# Side-chain changes in a minibinder designed against H-NS

The target was the DNA-binding protein H-NS from Pseudomonadota.

Target sequence: MAQVDLSAYDLAGLKALQAEIEKQIKDRQQQEVKKAREQILAIAQDVGVPVEELFSNSGAKSKGNTGKKAQPQYQNPADSSQTWTGRGRQPRWIADGLANGKILDEYRI

Starting binder sequence: SYISEEEARRASTYELMNMLMEARSGRRELGPDDLVRILEVVRGRGASKMTMMFMLREVLAANYIEAAMRQ

Modelled complex:
Amino acid sequence: MAQVDLSAYDLAGLKALQAEIEKQIKDRQQQEVKKAREQILAIAQDVGVPVEELFSNSGAKSKGNTGKKAQPQYQNPADSSQTWTGRGRQPRWIADGLANGKILDEYRI
Amino acid sequence: SYISEEEARRASTYELMNMLMEARSGRRELGPDDLVRILEVVRGRGASKMTMMFMLREVLAANYIEAAMRQ
């Protein structure tokens, strides 16, 4: 790897170089994320998972969000009215339990 | 990368799921290559379609991947 000679820079030059390095790091991070997303979608395609199911899990409003009788797969043992189908955004009561060392299977109905 | 291929292969599917959930919550550092590696290991184990779908959603929801999804 080529070594950059920093002794040739004054303070303003060092600050400009820092800003450019930060920009280049950000650009490469974005490229890595794009590449990983493409690989992840390729894996989804390989195992037969429809892409629309991967992106329909958010709180984003969609026409199909009403789901046809999606059945709950998980239930909060402390509050039986709190259920989750296992699809979409993870409920806070599950996220809290997992943060405390529980596993998802402990909530399975 | 923060996880070697051997480390990922040694971990159980439950441990790999937990790593993804920790990364989503910011309690663990995983790079984009680590996420792909975890998915490839679990796929190679013959995981069910439901298991793969859950893990794929967790990977897409990981912090920096989740930020890209909200563009």
């Amino acid at each position: 790897m080529a070594q950059v000679d920093l002794s040739a820079y004054d303070l303003a030059g060092l600050k400009a170089l820092q800003a450019e390095i930060e920009k280049q790091i950000k650009d490469r991070q974005q490229q890595e994320v794009k590449k990983a997303r493409e690989q992840i979608l390729a894996i989804a395609q390989d195992v037969g998972v429809p892409v629309e199911e991967l992106f329909s899990n958010s709180g984003a409003k969609s026409k199909g969000n009403t789901g046809k009788k999606a059945q709950p797969q998980y239930q909060n043992p402390a509050d039986s009215s709190q259920t989750w189908t296992g699809r979409g955004r993870q409920p806070r009561w599950i996220a809290d339990g997992l943060a405390n060392g529980k596993i998802l299977d402990e909530y399975r109905i | 990368s923060y996880i070697s291929e051997e480390e990922a292969r040694r971990a159980s599917t439950y441990e790999l799921m937990n790593m993804l959930m920790e990364a989503r919550s910011g309690r663990r550092e995983l790079g984009p290559d680590d996420l792909v590696r975890i998915l490839e290991v679990v796929r190679g184990r013959g995981a069910s379609k439901m298991t793969m779908m859950f893990m794929l959603r967790e990977v897409l929801a990981a912090n920096y991947i989740e930020a890209a999804m909200r563009q």

All structures and effects on binding were predicted computationally, and none was measured.

Round 1. The first changes, K49->L/L60->V, lay in binder helix 4. K49 had hydrogen-bonded to the backbone of target G48 and rested against V49, while binder L60 had contacted target I40, L54 and F55. The modelled interface improved, and the variant became the incumbent. In a shifted pose, L49 only grazed target V47, G48 and V49, and V60 retained target L54 and F55. Binder R57 gained a salt bridge to target E53, and binder I65 reached target I40. This repositioning may explain the gain, which cannot be assigned to either change alone.

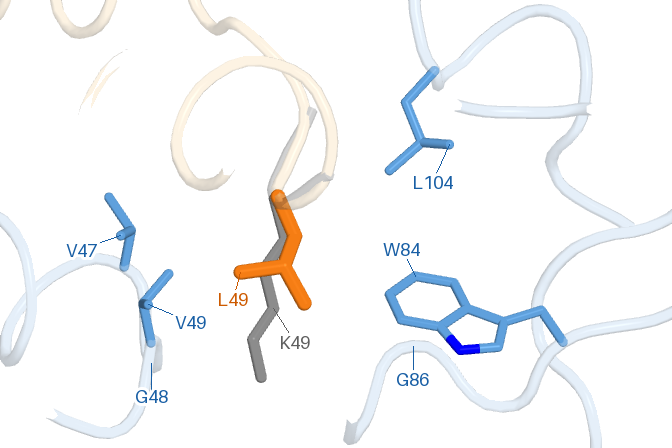
K49->L near target V47, G48 and V49, with the old side chain in gray, the new one in orange and target residues in blue. In every panel, a dashed line is a polar contact in that particular model; the text follows the consensus of the predictions, so the two can differ.

Round 2. V59->F replaced a helix 4 valine that lay against target I40. The change was predicted to be severely damaging and was discarded. The binder could no longer be placed reliably, plausibly because a phenyl ring needs more room than exists opposite that isoleucine.

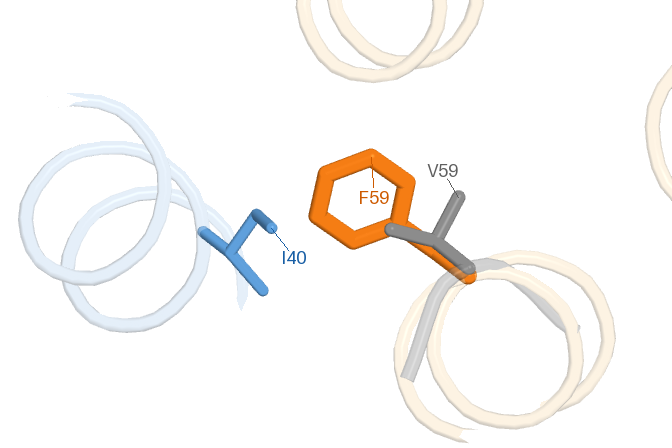
V59->F beside target I40.

Round 3. M17->I/L39->Y/Y64->E altered binder helices 2, 3 and 4. M17 had brushed target A99, L39 had contacted target I40 and I43, and Y64 had leaned on target V33. The modelled interface deteriorated sharply, and the incumbent stood. No dependable pose emerged. A bulky, hydroxyl-bearing tyrosine may fit poorly against the isoleucines, although the other changes could have contributed.

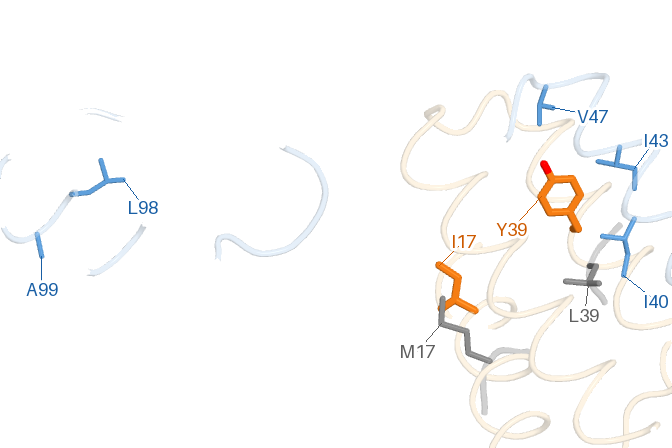
L39->Y and M17->I, with target I40, I43, V47 and A99.

Round 4. V59->A shortened the helix 4 side chain facing target I40. This single change was predicted to be beneficial and was carried forward. The binder adopted a different pose, in which A59 made only slight contact with that isoleucine. Taken with the phenylalanine result, this suggests that a small residue here lets the surrounding helix settle more favorably on the target.

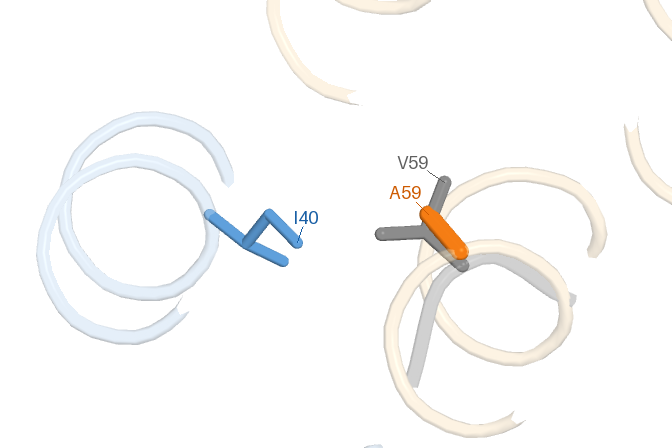
V59->A opposite target I40.

Round 5. Both changes in V36->R/L39->Y fell in helix 3, where V36 had touched target A36 and Q39, and L39 target I40 and I43. The pair was predicted to be strongly deleterious and was rejected. With no reliable model of the complex, the cause is uncertain, but two larger, more polar side chains probably suit this mostly nonpolar stretch of target helix poorly.

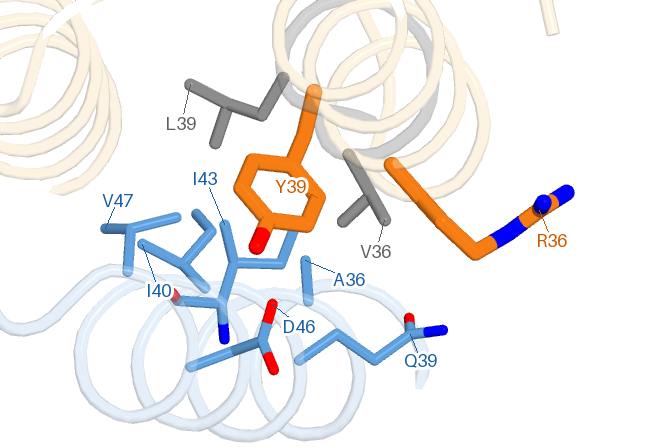
V36->R and L39->Y, with target A36, Q39, I40 and I43.

Round 6. R24->K/L49->K combined a helix 2 position that had no consistent target contact with a helix 4 leucine resting on target V49. The predicted effect was neutral, so the incumbent was retained. K24 likewise found no stable partner, while K49 contacted target G48 and V49 and recovered its hydrogen bond to the G48 backbone. The pose shifted, and binder Q71 gained a backbone hydrogen bond to target K26. These added bonds brought no evident advantage.

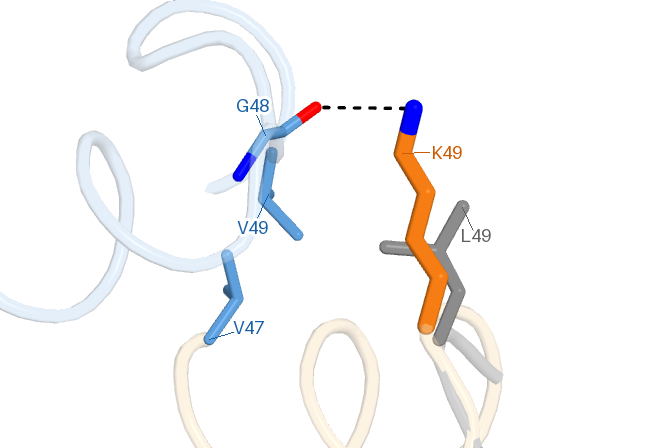
L49->K alongside target V47, G48 and V49.

Round 7. L49->K was next made alone, again replacing the leucine that touched target V49. It was predicted to be tolerated, without gain, and was not kept. The pose shifted, and the lysine again bonded to the backbone of target G48 and lay along G48 and V49. Its aliphatic stem and hydrogen bond apparently serve this target loop about as well as leucine does.

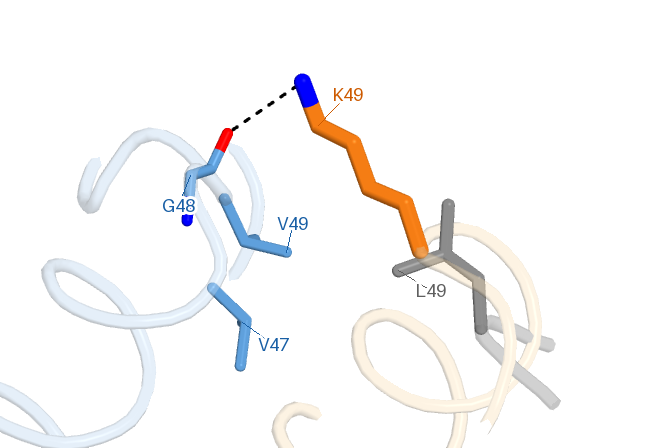
L49->K with target V47, G48 and V49.

Round 8. In E40->V/M53->F, the helix 3 glutamate had only skimmed target I43, and the helix 4 methionine had contacted target V49. The modelled interface was about as good as before, and the incumbent remained. In a shifted pose, V40 still made only marginal contact with target I43, whereas F53 spread across target V49, E53 and L54. Binder position 53 thus seems to have room for a ring without rewarding it.

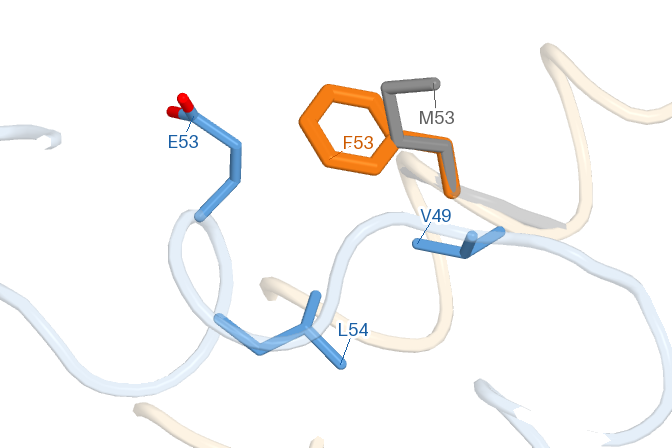
M53->F with target V49, E53 and L54.

Round 9. The changes were R27->K/L49->S/L56->W. R27, in a binder loop, had no consistent target partner; in helix 4, L49 had touched target V49, and L56 had nestled among target I43, A44, V49 and L54. The combination was predicted to be highly damaging and was dropped. No trustworthy pose was obtained. Crowding of tryptophan in the hydrophobic site that held L56 is a likely cause, though that change was not isolated.

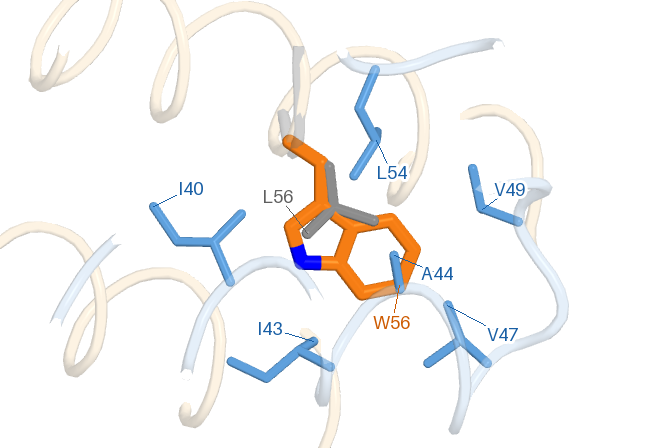
L56->W among target I40, I43, A44, V49 and L54.

Round 10. P32->A/L39->Y replaced a helix 3 proline lying against target E32 and V33, together with the leucine facing target I40 and I43. A large deterioration of the modelled interface followed, and neither change was kept. The binder's placement was uncertain. Tyrosine at binder position 39 had now accompanied heavy losses with three different sets of partners, making it the likelier cause and leaving the proline's importance unresolved.

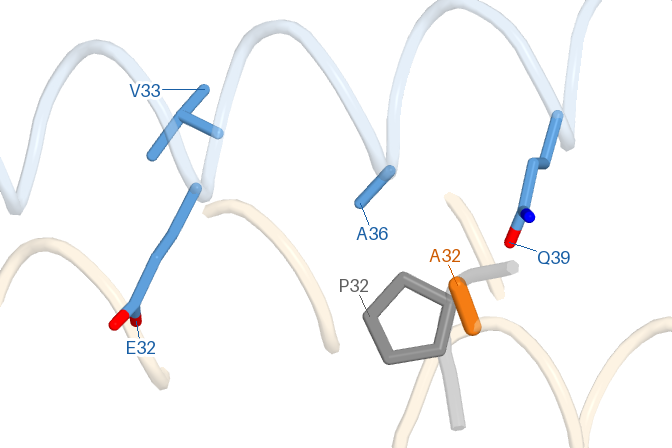
P32->A near target E32, V33 and A36.

Round 11. M52->L exchanged one hydrophobic residue for another at a helix 4 position touching target V47. The change was predicted to be neutral, and the incumbent kept its place. L52 preserved the contact, and a shift in pose let binder R70 hydrogen-bond to the backbone of target Q29. Either side chain appears sufficient to cover the valine.

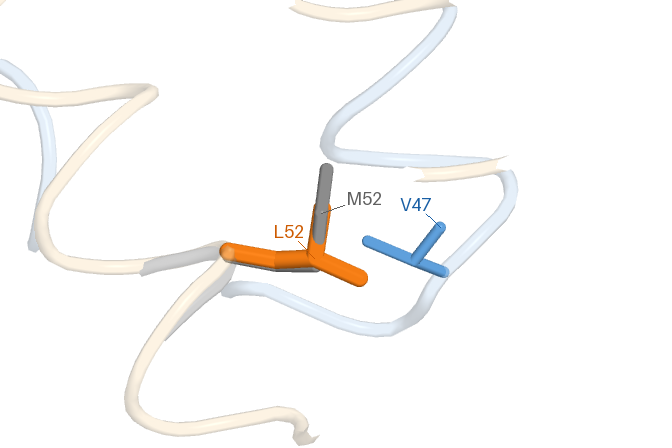
M52->L next to target V47.

Round 12. M53->Y/R57->K altered successive turns of helix 4. M53 had contacted target V49, while R57 had bonded to the backbone of target E53 and rested on L54. The pair was predicted to be tolerated but no better, and was not adopted. After a shift in pose, Y53 touched target V49 and E53 and hydrogen-bonded to the latter. K57 reproduced the arginine's contacts, suggesting that another long, positively charged side chain can fill that role.

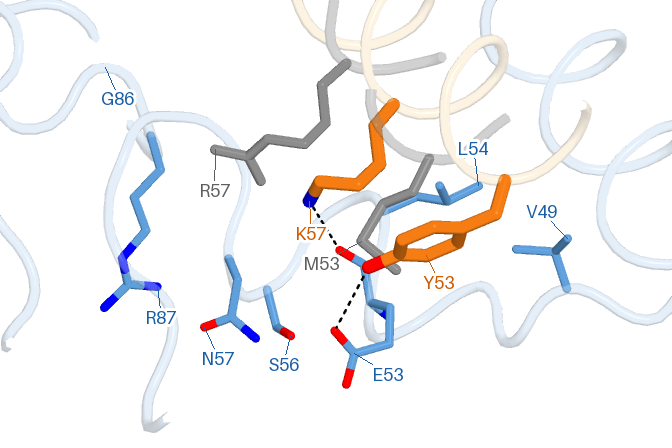
M53->Y and R57->K, with target V49, E53, L54 and S56.

Round 13. E40->N/V60->L/E66->I involved one position in helix 3 and two in helix 4. E40 and E66 had lightly touched target I43 and V33, respectively, and V60 had contacted target L54 and F55. The set was predicted to be advantageous and formed the new incumbent. N40 still only grazed target I43, and I66 had no consistent contact, but the restored L60 reached target I40 as well as L54 and F55. As the pose shifted, binder L56 and A59 also closed on target I40, and binder R43 on target I43. Fuller hydrophobic packing may explain the gain, but L60 cannot take sole credit, particularly as the reverse change was part of the improvement in round 1.

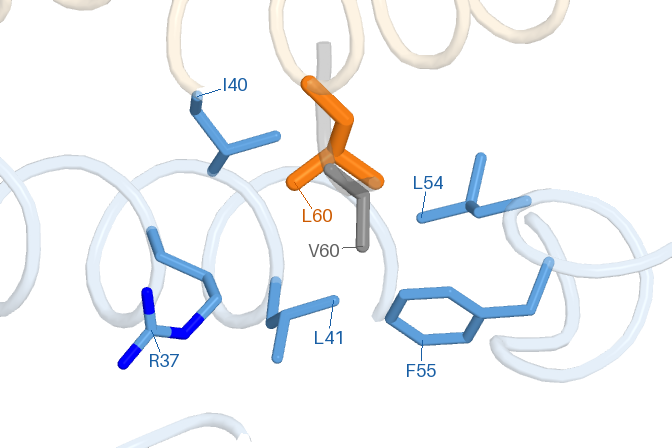
V60->L with target I40, L41, L54 and F55.

Round 14. R43->H/R57->I/A59->R removed two arginines and introduced another. R43, in helix 3, had formed a salt bridge with target D46 and contacted I43 and V47. In helix 4, R57 had made a salt bridge to target E53, hydrogen bonds to the E53 and S56 backbones and a contact with L54, while A59 had sat against target I40. The modelled interface deteriorated greatly, and the variant was rejected. It gave no reliable pose. Loss of the salt bridges and crowding at binder position 59 are both plausible causes, the latter consistent with round 2.

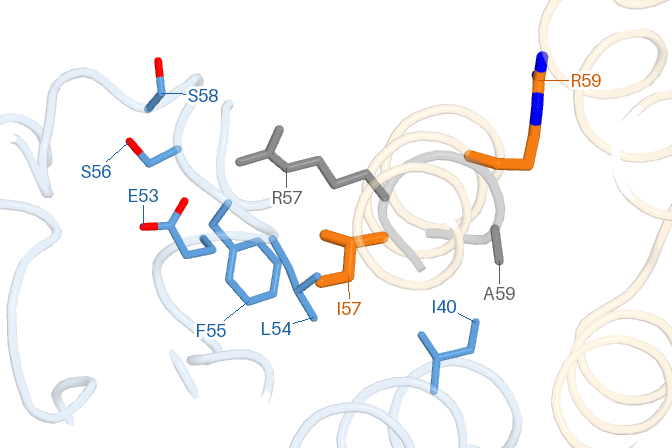
R57->I and A59->R, with target I40, E53, L54 and S56.

Round 15. L49->E/M53->H/Y64->K made helix 4 more polar. L49 had contacted target V49, M53 had touched target V49 and E53, and Y64 had just reached target E106. The outcome was predicted to be neutral, leaving the incumbent in place. In a shifted pose, E49 skimmed target G48, V49 and P50, H53 kept target V49, and K64 had no stable partner. Binder L60 additionally met target L41. The altered positions probably lie at the rim of the interface, where polar groups can remain hydrated.

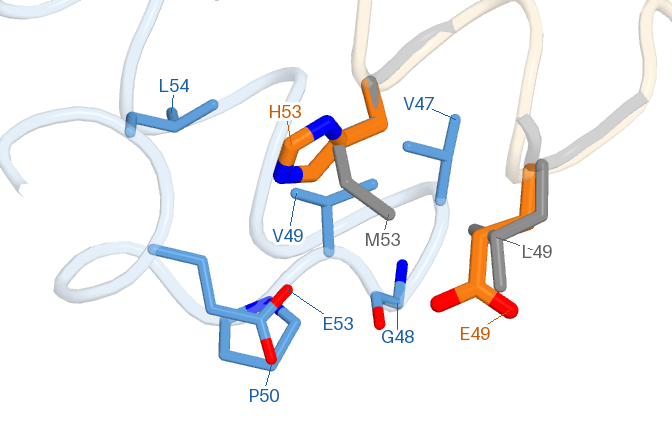
L49->E and M53->H, with target G48, V49, P50 and E53.

Round 16. Y64->W enlarged the helix 4 aromatic residue that had brushed target E106. The modelled interface neither improved nor deteriorated appreciably, and tyrosine was retained. W64 lay against target Y107, while in the shifted pose binder R57 lost its hydrogen bond to the backbone of target S56. The two effects may have cancelled, or both may have been minor.

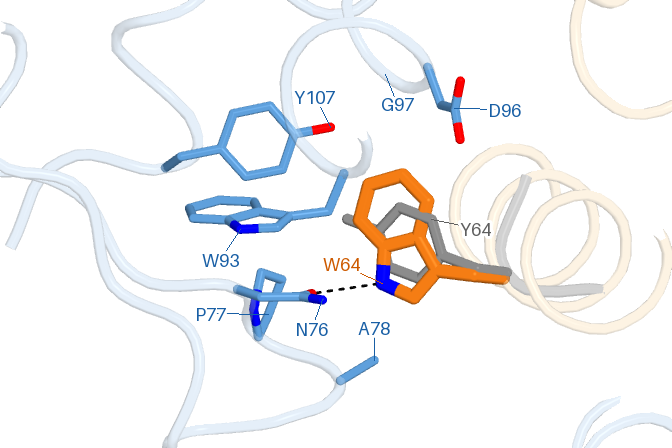
Y64->W near target W93, D96 and Y107.

Round 17. L39->F/N63->D/R70->E combined a change to the helix 3 leucine facing target I40 and I43 with two in helix 4. N63 and R70 had contacted target V33 and Q29, respectively, each bonding to its partner's backbone, and R70 had also formed a salt bridge with target E32. The variant was predicted to be strongly deleterious and was set aside. No pose could be assigned with confidence. Binder E70 may repel target E32, and the phenyl ring may crowd the isoleucines, but the contributions could not be separated.

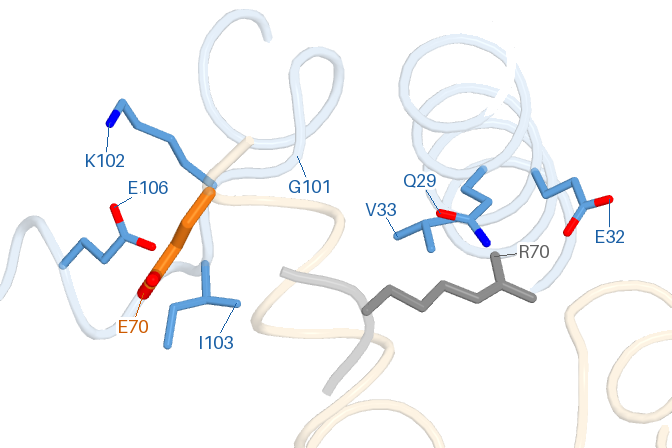
R70->E near target Q29, E32 and V33.

Round 18. L39->H/R43->Y placed two rings on helix 3. L39 had covered target I40 and I43, and R43 had lain across target I43 and V47 while pairing with D46. These changes were predicted to be very damaging, and the incumbent stood. The complex could not be modelled reliably. Histidine is probably a poor substitute for leucine on an aliphatic surface, and tyrosine lacks the charge needed for the salt bridge.

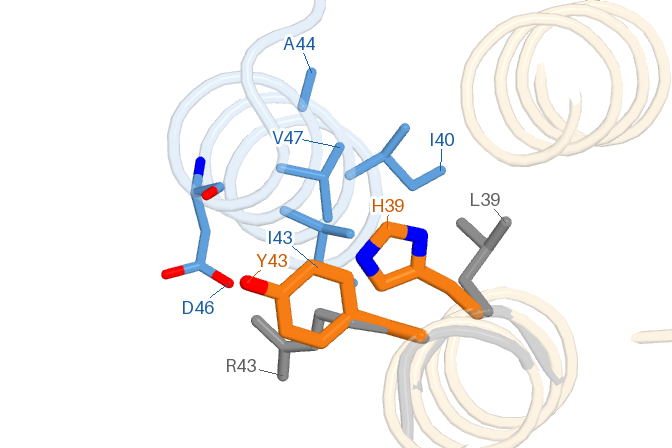
L39->H and R43->Y, with target I40, I43, D46 and V47.

Round 19. L39->E/M53->W replaced the helix 3 leucine against target I40 and I43 and the helix 4 methionine against target V49 and E53. The modelled interface deteriorated severely, and the pair was discarded. No dependable placement was found. Burying a carboxylate against isoleucines is the likelier cause, since binder position 53 had accepted other rings, although tryptophan is larger than any of them.

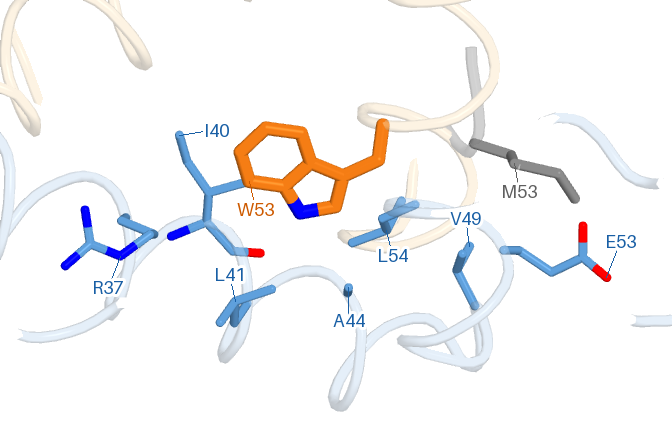
M53->W with target V49, E53 and L54.

The best design overall was the incumbent established in round 13, whose interface was modelled with confidence and was greatly improved over the start. It carried E40->N/K49->L/V59->A/E66->I, position 60 having returned to leucine.

Final binder sequence: SYISEEEARRASTYELMNMLMEARSGRRELGPDDLVRILNVVRGRGASLMTMMFMLREALAANYIIAAMRQ

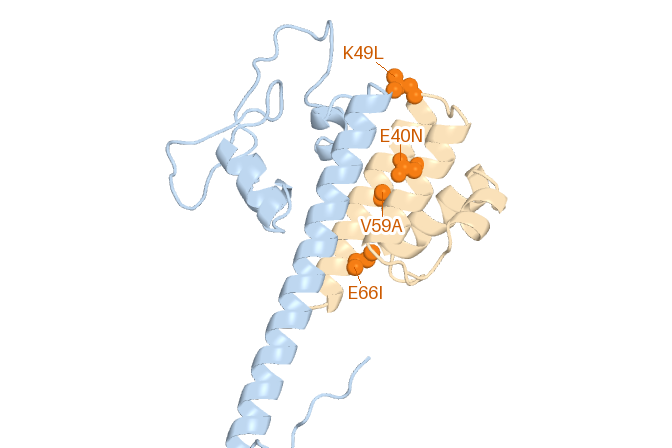
The whole final complex, with the target in pale blue, the binder in pale orange and side chains that differ from the start as orange spheres.

The predictions favor a binder whose helices 3 and 4 cover the hydrophobic surface formed by target I40, I43, A44, V49, L54 and F55 with modestly sized aliphatic side chains. Binder L39, L56 and L60 form the center of this interface, flanked by P32, V36 and a methionine or leucine at 52; valine was also workable at 60. Binder position 59, facing target I40, is best kept small: alanine was the only change predicted to be beneficial on its own, whereas phenylalanine was severely damaging.

Around this core, the predictions favor positively charged binder residues opposite the target's acidic ones: R43 with target D46, R57 with target E53, and R70 with target E32. Lysine was tolerated at binder position 57, and binder N63 adds a hydrogen bond to the backbone of target V33. Binder positions 49, 53 and 64 accepted varied chemistry, and extra contacts there brought no clear predicted gain. The changes to avoid are rings or a negative charge at binder position 39, bulky residues at 56 or 59, and loss of the flanking positive charges. Apart from the limit on size at 59, these cautions are inferred from variants that carried several changes at once.